# Nanobody substitutions against a nucleoid-associated protein

A glutamate projects from a β-strand of the target, a nucleoid-associated protein from the PVC group of bacteria, near a small hydrophobic patch of valine and leucine. Every structure and outcome here is a computer prediction, untested by experiment.

Target sequence: MANMLEQVKQAMQMRKEAKRLQAEVEKITFEYTNAGISCVARGDFSILSIKITPEALKEVAAGKPERFETMLHTVVNAALKGVRKQTQEAMSKLMKDSGMAGMFGGLG

Starting nanobody: QVQLVESGGGLVQAGGSLRLSCAVSGRTSDITVMGWFRQAPGKEREFVATIRSRSDLELYADSVKGRFTISRDTAKNMVFLQMNSLKIEDTALYYCAVGQPSSGLRLLDPDNYDYWGQGTQVTVSS

Here is the predicted structure of the unmutated complex.
């Protein structure tokens, strides 16, 4: 009976920490822009927005979409790469500031 | 050294429309992002919409996407929020904000906006 109360407490604390970490991740964005294409990614790896200039669409309008498709693929991947780096740095800082990094390192 | 003045708020019936305006004055050359936030009584400020000054890339909160449109007039240093299909839950004090975040970092976070207006009240009735 005491083990069940402790397990409920542990689960509630883990849920609280998971919500806090998710909130921090959702504050992270990264924008990459090239060749008239801009993309913003968020720390949960969602794509929040893409903006395309009329100039970037000229070849598509002429029936030749291949270069645009390559550039879009590149820009989206670059935005995701940037946000992955920002998320990794933010999570590392949160772990260090909270002392949780020592907890993980001590589990060896 | 940057001042923002919002206008266009008011009382509107659910399903109606309002257009908010924000006049930005002072030293504006370093501003890279302009946005709208809102705060209902007893709640934290929440992101509504933002626009990047160079790319005109627009971001919207999920709760307003498809109903609200952010825009700007670069020549007049103005930012606008067209609000359509208004709902009772859109009732809040709406703030215009501008900032200088590099590379689009934390565009949804109010802490990265350096200058704020005093707010304009939007009230949606049934």
């Amino acid at each position: 009976m005491a083990n069940m109360l402790e397990q409920v407490k542990q689960a509630m604390q883990m849920r609280k920490e998971a919500k806090r970490l998710q909130a921090e991740v959702e504050k992270i964005t990264f924008e990459y822009t090239n060749a008239g294409i801009s993309c913003v990614a968020r720390g949960d790896f969602s794509i929040l927005s893409i903006k395309i200039t009329p100039e970037a669409l000229k070849e598509v309008a002429a029936g030749k979409p291949e270069r645009f498709e390559t550039m879009l693929h590149t820009v989206v991947n670059a935005a995701l790469k940037g946000v992955r780096k920002q998320t990794q740095e933010a999570m590392s800082k949160l772990m260090k500031d909270s002392g949780m990094a020592g907890m993980f390192g001590g589990l060896g | 050294q940057v001042q923002l003045v919002e206008s266009g708020g008011g009382l509107v019936q659910a399903g109606g429309s309002l257009r908010l305006s924000c006049a930005v004055s002072g030293r504006t050359s370093d501003i890279t992002v302009m946005g709208w936030f809102r705060q209902a009584p007893g709640k934290e400020r929440e992101f509504v919409a933002t626009i990047r000054s160079r790319s005109d890339l627009e971001l919207y909160a999920d709760s307003v996407k498809g109903r609200f449109t952010i825009s700007r007039d670069t020549a007049k240093n103005m930012v606008f929020l067209q609000m359509n299909s208004l709902k009772i839950e859109d009732t809040a004090l709406y703030y215009c904000a501008v900032g200088q975040p590099s590379s689009g970092l934390r565009l949804l976070d109010p802490d990265n906006y350096d200058y704020w207006g005093q707010g304009t009240q939007v009230t949606v009735s049934s």

Numbering runs sequentially along each chain, without an antibody scheme. Initially, the nanobody's CDR2 loop meets that glutamate, target Glu31, and covers the patch at target Val40 and Leu48, while CDR3 makes backbone hydrogen bonds to target Thr29 and Glu31. Each nanobody mutant is built from and compared with the reference, the best design so far, and its substitutions are kept only where stated.

1. Problem: Binder Asp109, in CDR3, only grazes target Lys27. What does D109S do? Solution: Predicted affinity decreases sharply, and the mutant cannot be placed reliably on the target. Lost attraction to the lysine may contribute, but so faint a contact hardly explains the size of the effect.

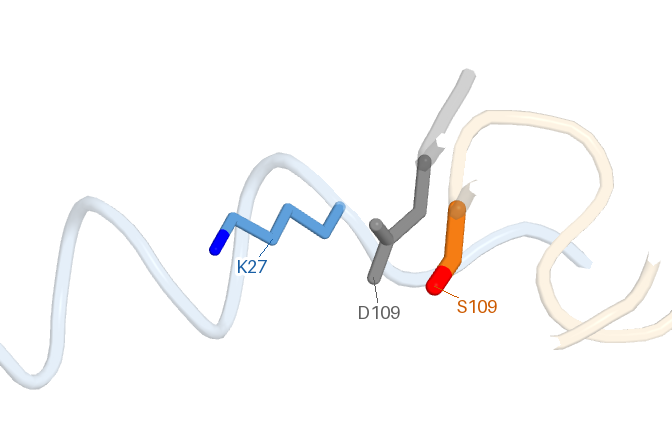
D109S is shown near target Lys27, with the old side chain gray, the new one orange and the target residue blue. In every panel, a dashed line is a polar contact in that particular model; the text goes by what most predictions agree on, which may be fewer bonds.

2. Problem: Binder Asn112, in CDR3, has no lasting contact with the target. How does N112G fare? Solution: It is predicted to stabilize the complex and becomes the reference. Gly112 also lacks steady contact, but binder Ser55 gains a hydrogen bond to target Glu31, while binder Arg106 leaves target Ile28. Glycine's flexibility may let the loop settle differently.

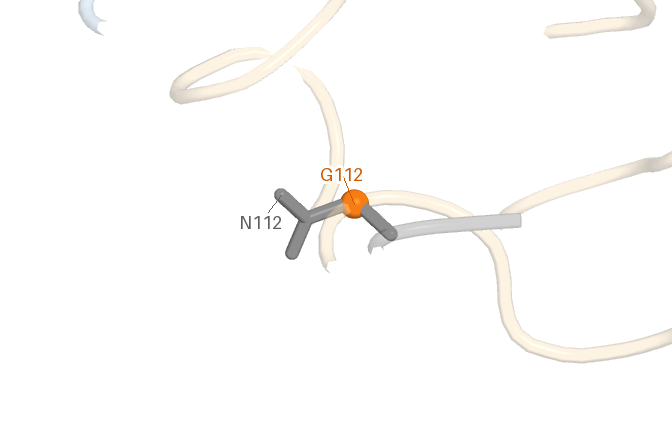
N112G is shown, with no target residue close enough to draw.

3. Problem: Binder Leu59, in CDR2, rests against target Val40, Leu48 and Ser49. What follows from L59F? Solution: The substitution is predicted to destabilize the complex greatly. No dependable binding arrangement emerges. Phenylalanine is also hydrophobic, but its rigid ring may be too bulky here.

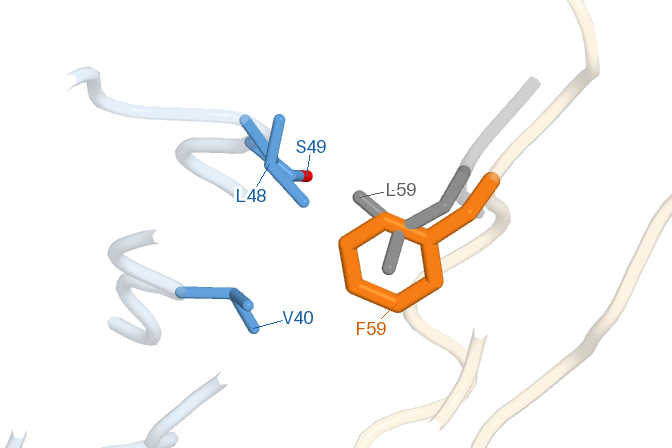
L59F is shown with target Val40, Leu48 and Ser49.

4. Problem: Binder Ser55, in CDR2, hydrogen-bonds to target Glu31. What is the effect of S55N? Solution: Predicted affinity decreases. Asn55 keeps that bond and adds one to target Ser38, yet CDR3 loses contacts with target Thr29, Val40 and Gln86. Accommodating the larger side chain probably shifts the nanobody.

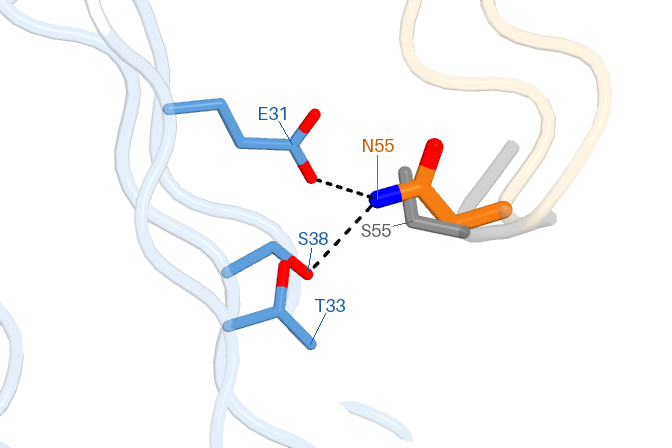
S55N is shown with target Glu31, Thr33 and Ser38.

5. Problem: Binder Val33, in CDR1, makes no persistent target contact. What happens with V33N? Solution: Predicted affinity increases, and this mutant becomes the reference. Asn33 has no steady target partner either, but binder Asp109 now forms a salt bridge with target Lys27. The benefit seems indirect, perhaps arising through the positioning of CDR3.

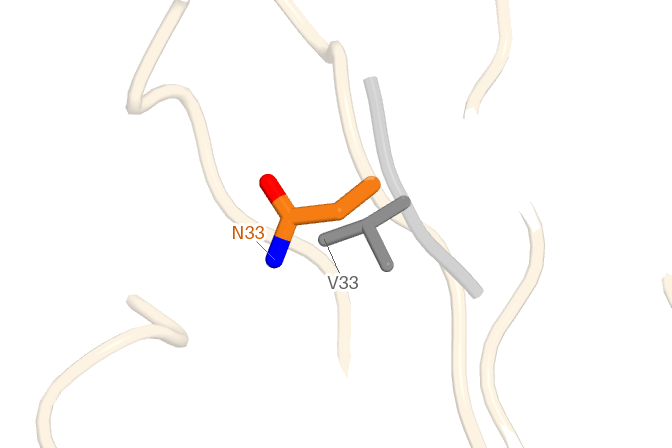
V33N is shown, with no target residue within drawing distance.

6. Problem: In CDR2, binder Asp56 brushes target Lys51, and binder Leu57 lies across target Ser38, Cys39, Val40, Ser49 and Lys51. What do D56H and L57I do together? Solution: They are predicted to stabilize the complex, and both enter the reference. Their partners are unchanged, though binder Leu108 loses contact with target Leu48. Isoleucine's β-branched shape may fit the strands better, but neither substitution can be credited alone.

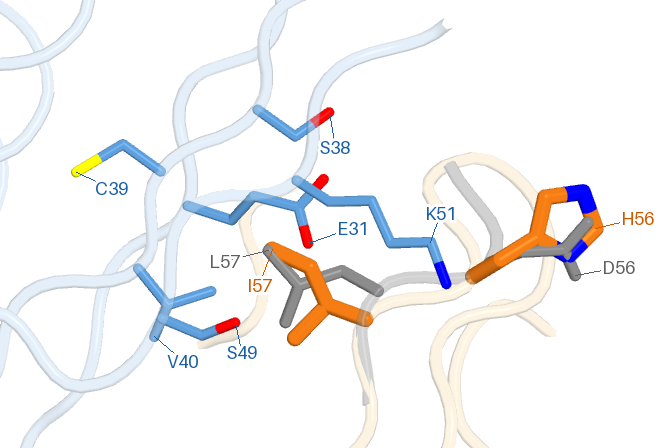
D56H and L57I are shown with target residues including Ser38, Val40, Ser49 and Lys51.

7. Problem: Binder Arg52, in CDR2, lies against target Glu31 and forms a salt bridge with it. How does R52K compare? Solution: Predicted affinity decreases. Lys52 retains the bridge, but CDR3 rearranges: binder Ser103 loses target Phe30 and Glu31, and binder Leu105 replaces Gly104 in bonding to target Thr29. Arginine's reach and flat guanidinium group may matter beyond its charge.

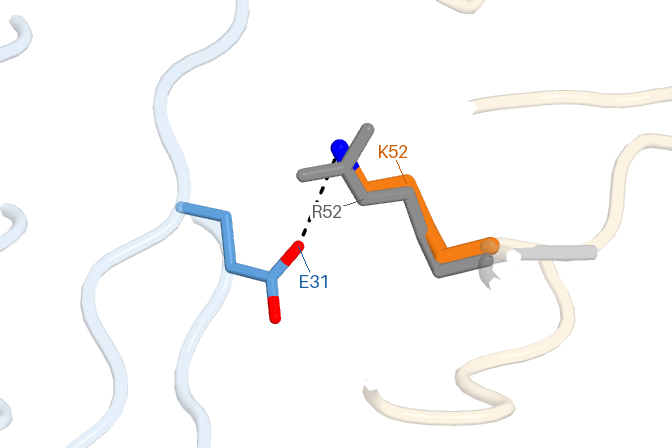
R52K is shown beside target Glu31.

8. Problem: Binder Ile57 covers target Ser38, Cys39, Val40, Ser49 and Lys51. What does I57T do? Solution: It is predicted to destabilize the complex. Thr57 trades that packing for a hydrogen bond to target Glu31, and binder Leu105 gains contact with target Phe30. The smaller, polar side chain probably covers the strands too poorly.

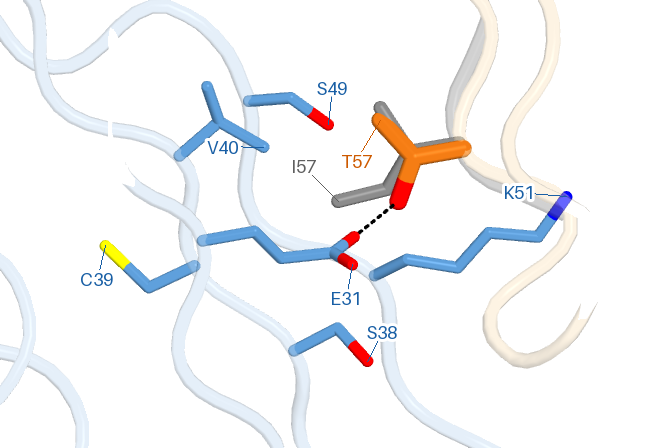
I57T is shown with target Glu31, Ser38, Cys39, Val40, Ser49 and Lys51.

9. Problem: Binder His56 makes only glancing contact with target Lys51. What comes of H56E? Solution: Predicted affinity is essentially unchanged, so the reference keeps histidine. Glu56 makes a backbone hydrogen bond to target Lys51 but no salt bridge, suggesting that charge matters little here.

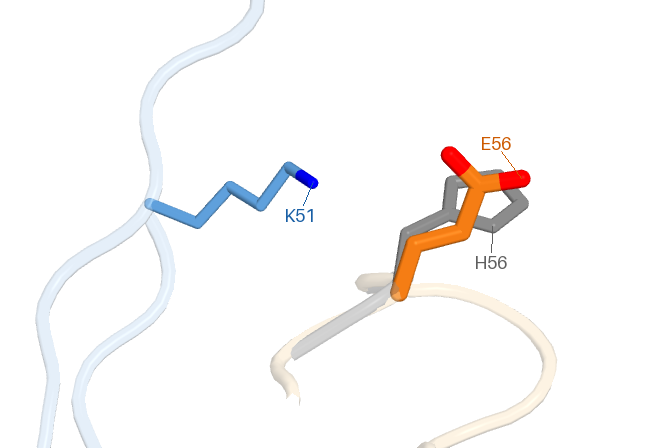
H56E is shown beside target Lys51.

10. Problem: Binder Ser55 hydrogen-bonds to target Glu31. How does S55Q fare? Solution: Predicted affinity decreases steeply. Gln55 loses the bond and leans on target Thr33, while binder Ile57 moves from target Ser49 and Lys51 toward Glu31, and CDR3 contacts shift. The longer side chain appears to displace CDR2.

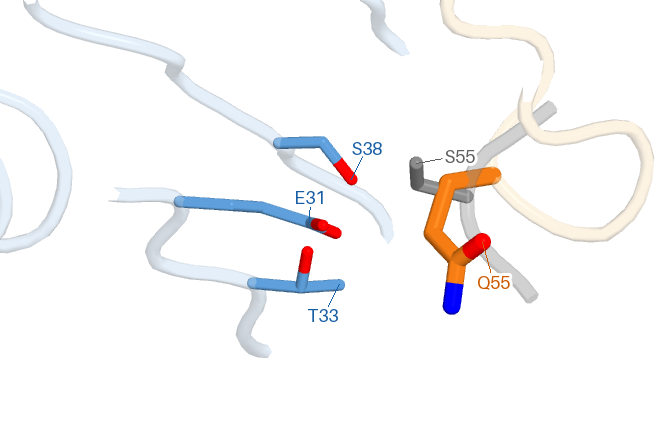
S55Q is shown with target Glu31, Thr33 and Ser38.

11. Problem: Binder Arg52 pairs its charge with target Glu31. What follows from R52Q? Solution: The substitution is predicted to destabilize the complex. Gln52 still touches the glutamate, with a hydrogen bond replacing the salt bridge, and CDR3 rearranges as with R52K. A neutral amide apparently cannot reproduce arginine's hold either.

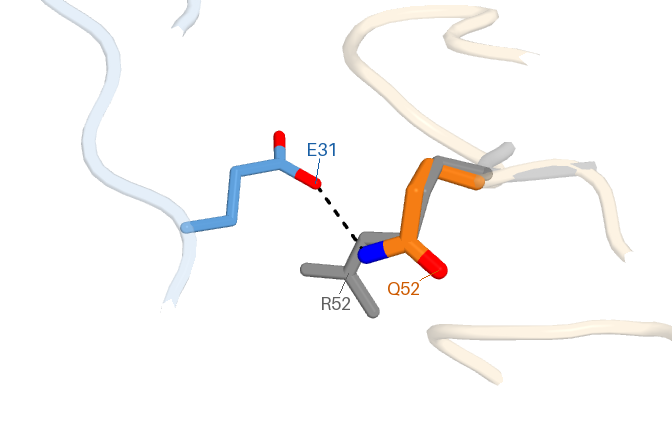
R52Q is shown beside target Glu31.

12. Problem: Binder Ile57 covers the strands around target Val40, and binder Leu105, in CDR3, touches Gln86 on a target helix. What do I57N and L105V do together? Solution: Predicted affinity decreases. Asn57 hydrogen-bonds to target Glu31, Ser38 and Ser49 but retains packing only with Val40. Val105 still touches target Gln86 and adds backbone bonding to target Thr29. Reduced packing at binder position 57 would echo I57T, though the two effects cannot be separated.

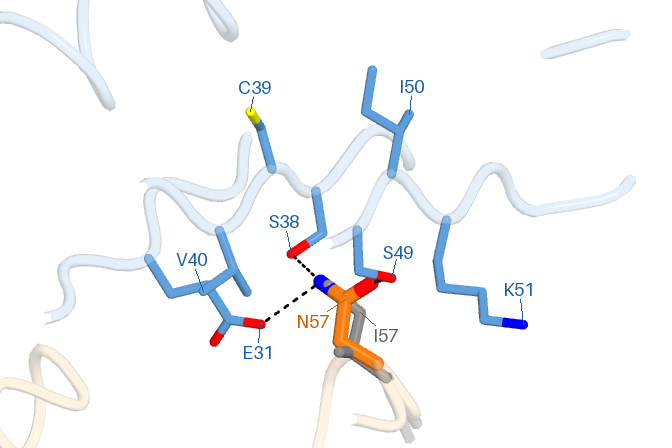
I57N is shown with target residues including Glu31, Ser38, Val40 and Ser49.

13. Problem: In the current reference, binder Leu59 sits against target Leu48. What happens with L59R? Solution: It is predicted to destabilize the complex severely, leaving the nanobody's placement uncertain. As with phenylalanine, size may be the obstacle, here compounded by a charge on a hydrophobic patch.

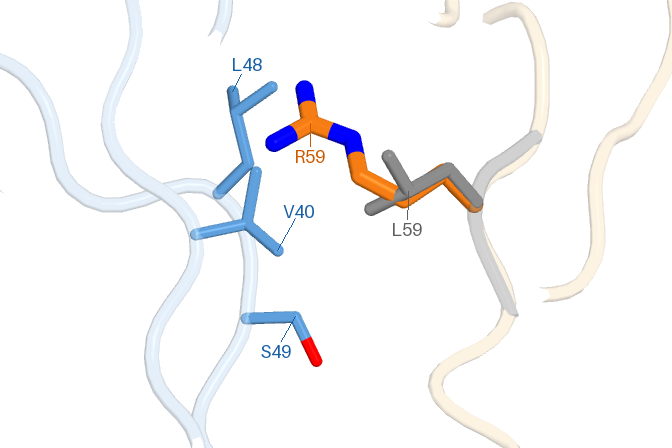
L59R is overlaid on the earlier design's pose, with target Val40, Leu48 and Ser49.

14. Problem: Binder Arg52 forms a salt bridge with target Glu31, and binder Ile57 spans the surface around target Val40. How do R52L and I57T fare together? Solution: Predicted affinity decreases. Leu52 touches the glutamate without a bridge, Thr57 merely skims the strands, and CDR3 rearranges as with R52K. Both may contribute, although only I57T has been tried alone.

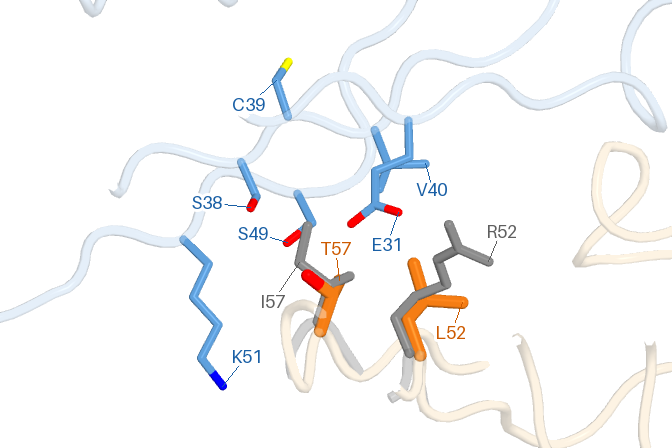
R52L and I57T are shown with target residues including Glu31, Ser38, Val40 and Lys51.

15. Problem: The hydroxyl-bearing binder Ser55 bonds to target Glu31. What does S55Y do? Solution: Predicted affinity decreases greatly. Tyr55 loses the bond and lies against target Thr33, Ser38 and Thr53, while binder Ile57 loses target Ser38, Ser49 and Lys51. Together with S55N and S55Q, this suggests that the position needs a small residue.

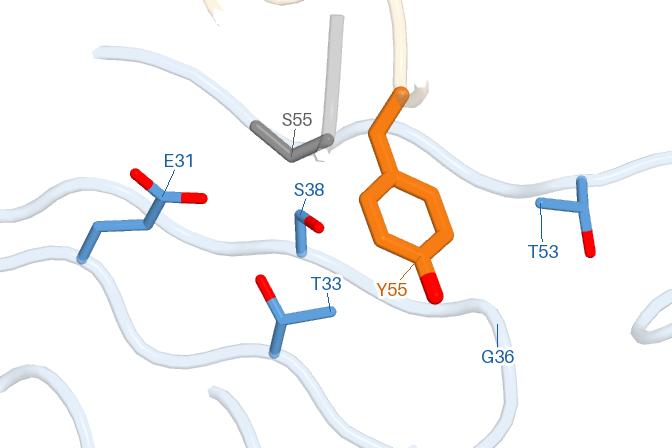
S55Y is shown with target Glu31, Thr33, Gly36, Ser38 and Thr53.

16. Problem: Binder Ser103, in CDR3, touches target Phe30 and pairs backbone to backbone with target Glu31. What is the effect of S103I? Solution: It is predicted to destabilize the complex. Ile103 still meets the phenylalanine, but the backbone hydrogen bond disappears, perhaps because the branched side chain holds the chains apart.

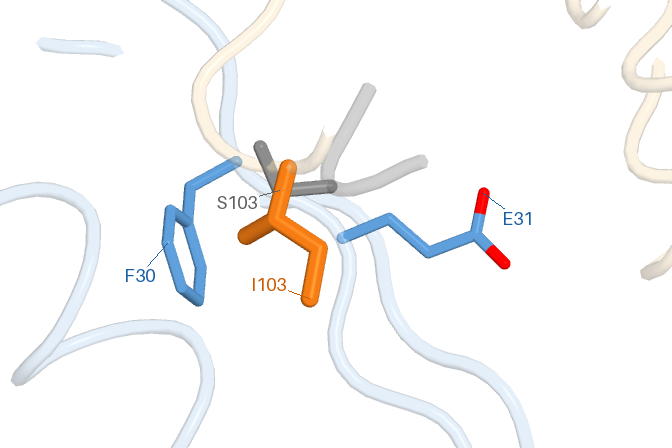
S103I is shown with target Phe30 and Glu31.

17. Problem: Binder Asp109 now rests against target Lys27 in a salt bridge. How does D109A compare? Solution: Predicted affinity decreases. Ala109 touches the lysine but cannot pair with its charge, and CDR3 rearranges as with R52K. Alongside D109S, made in an earlier reference, this suggests that the carboxylate helps position the loop.

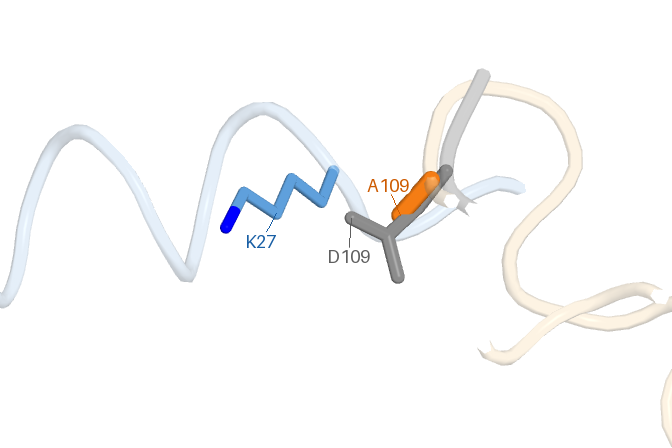
D109A is shown beside target Lys27.

18. Problem: Binder Leu107, in CDR3, nestles against target Thr29 and makes a backbone hydrogen bond to it. What comes of L107K? Solution: It is predicted to destabilize the complex strongly, and no trustworthy binding geometry results. Burying lysine's charge against the strand is probably costly.

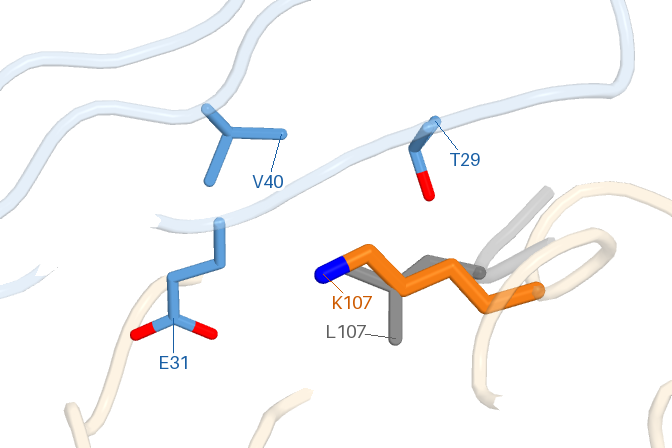
L107K is shown with target Thr29, Glu31 and Val40.

The best design is mutant 6, which carries V33N, D56H, L57I and N112G. Its predicted affinity is far higher than the starting nanobody's, and its interface is modelled with confidence.

Final nanobody: QVQLVESGGGLVQAGGSLRLSCAVSGRTSDITNMGWFRQAPGKEREFVATIRSRSHIELYADSVKGRFTISRDTAKNMVFLQMNSLKIEDTALYYCAVGQPSSGLRLLDPDGYDYWGQGTQVTVSS

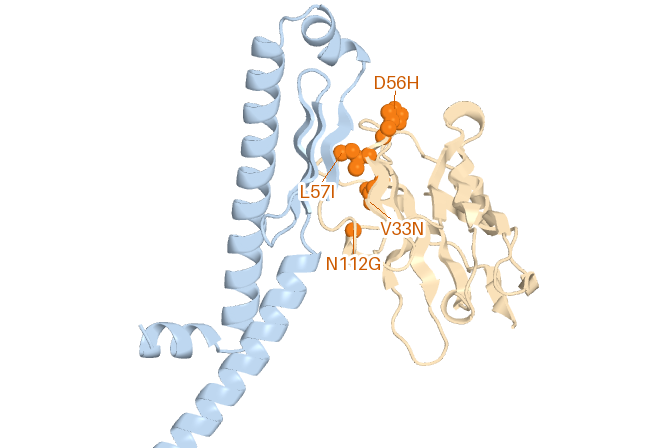
The final complex is shown with the target pale blue, the binder pale orange and side chains that differ from the start as orange spheres.

The predictions favor a binder that holds the target's strands with both CDR2 and CDR3. In CDR2, that means Arg52 and a small Ser55 facing target Glu31, with medium-sized aliphatic side chains, Ile57 and Leu59, over target Val40 and Leu48. In CDR3, it means a small Ser103 whose backbone pairs with target Glu31, backbone bonds from Gly104, Arg106 and a hydrophobic Leu107 to target Thr29, and an acidic Asp109 opposite target Lys27. Binder Arg106 also forms a salt bridge with target Glu24, though no mutant tests it.

Binder position 56 accepts histidine or glutamate, and binder Asn33 and Gly112 appear to help without steady contact. The predictions disfavor replacing binder Arg52, even with lysine, enlarging positions 55, 59 or 103, making 57 polar, putting a positive charge at 59 or 107, and removing the acid at 109. In these models, added hydrogen bonds do not make up for lost packing.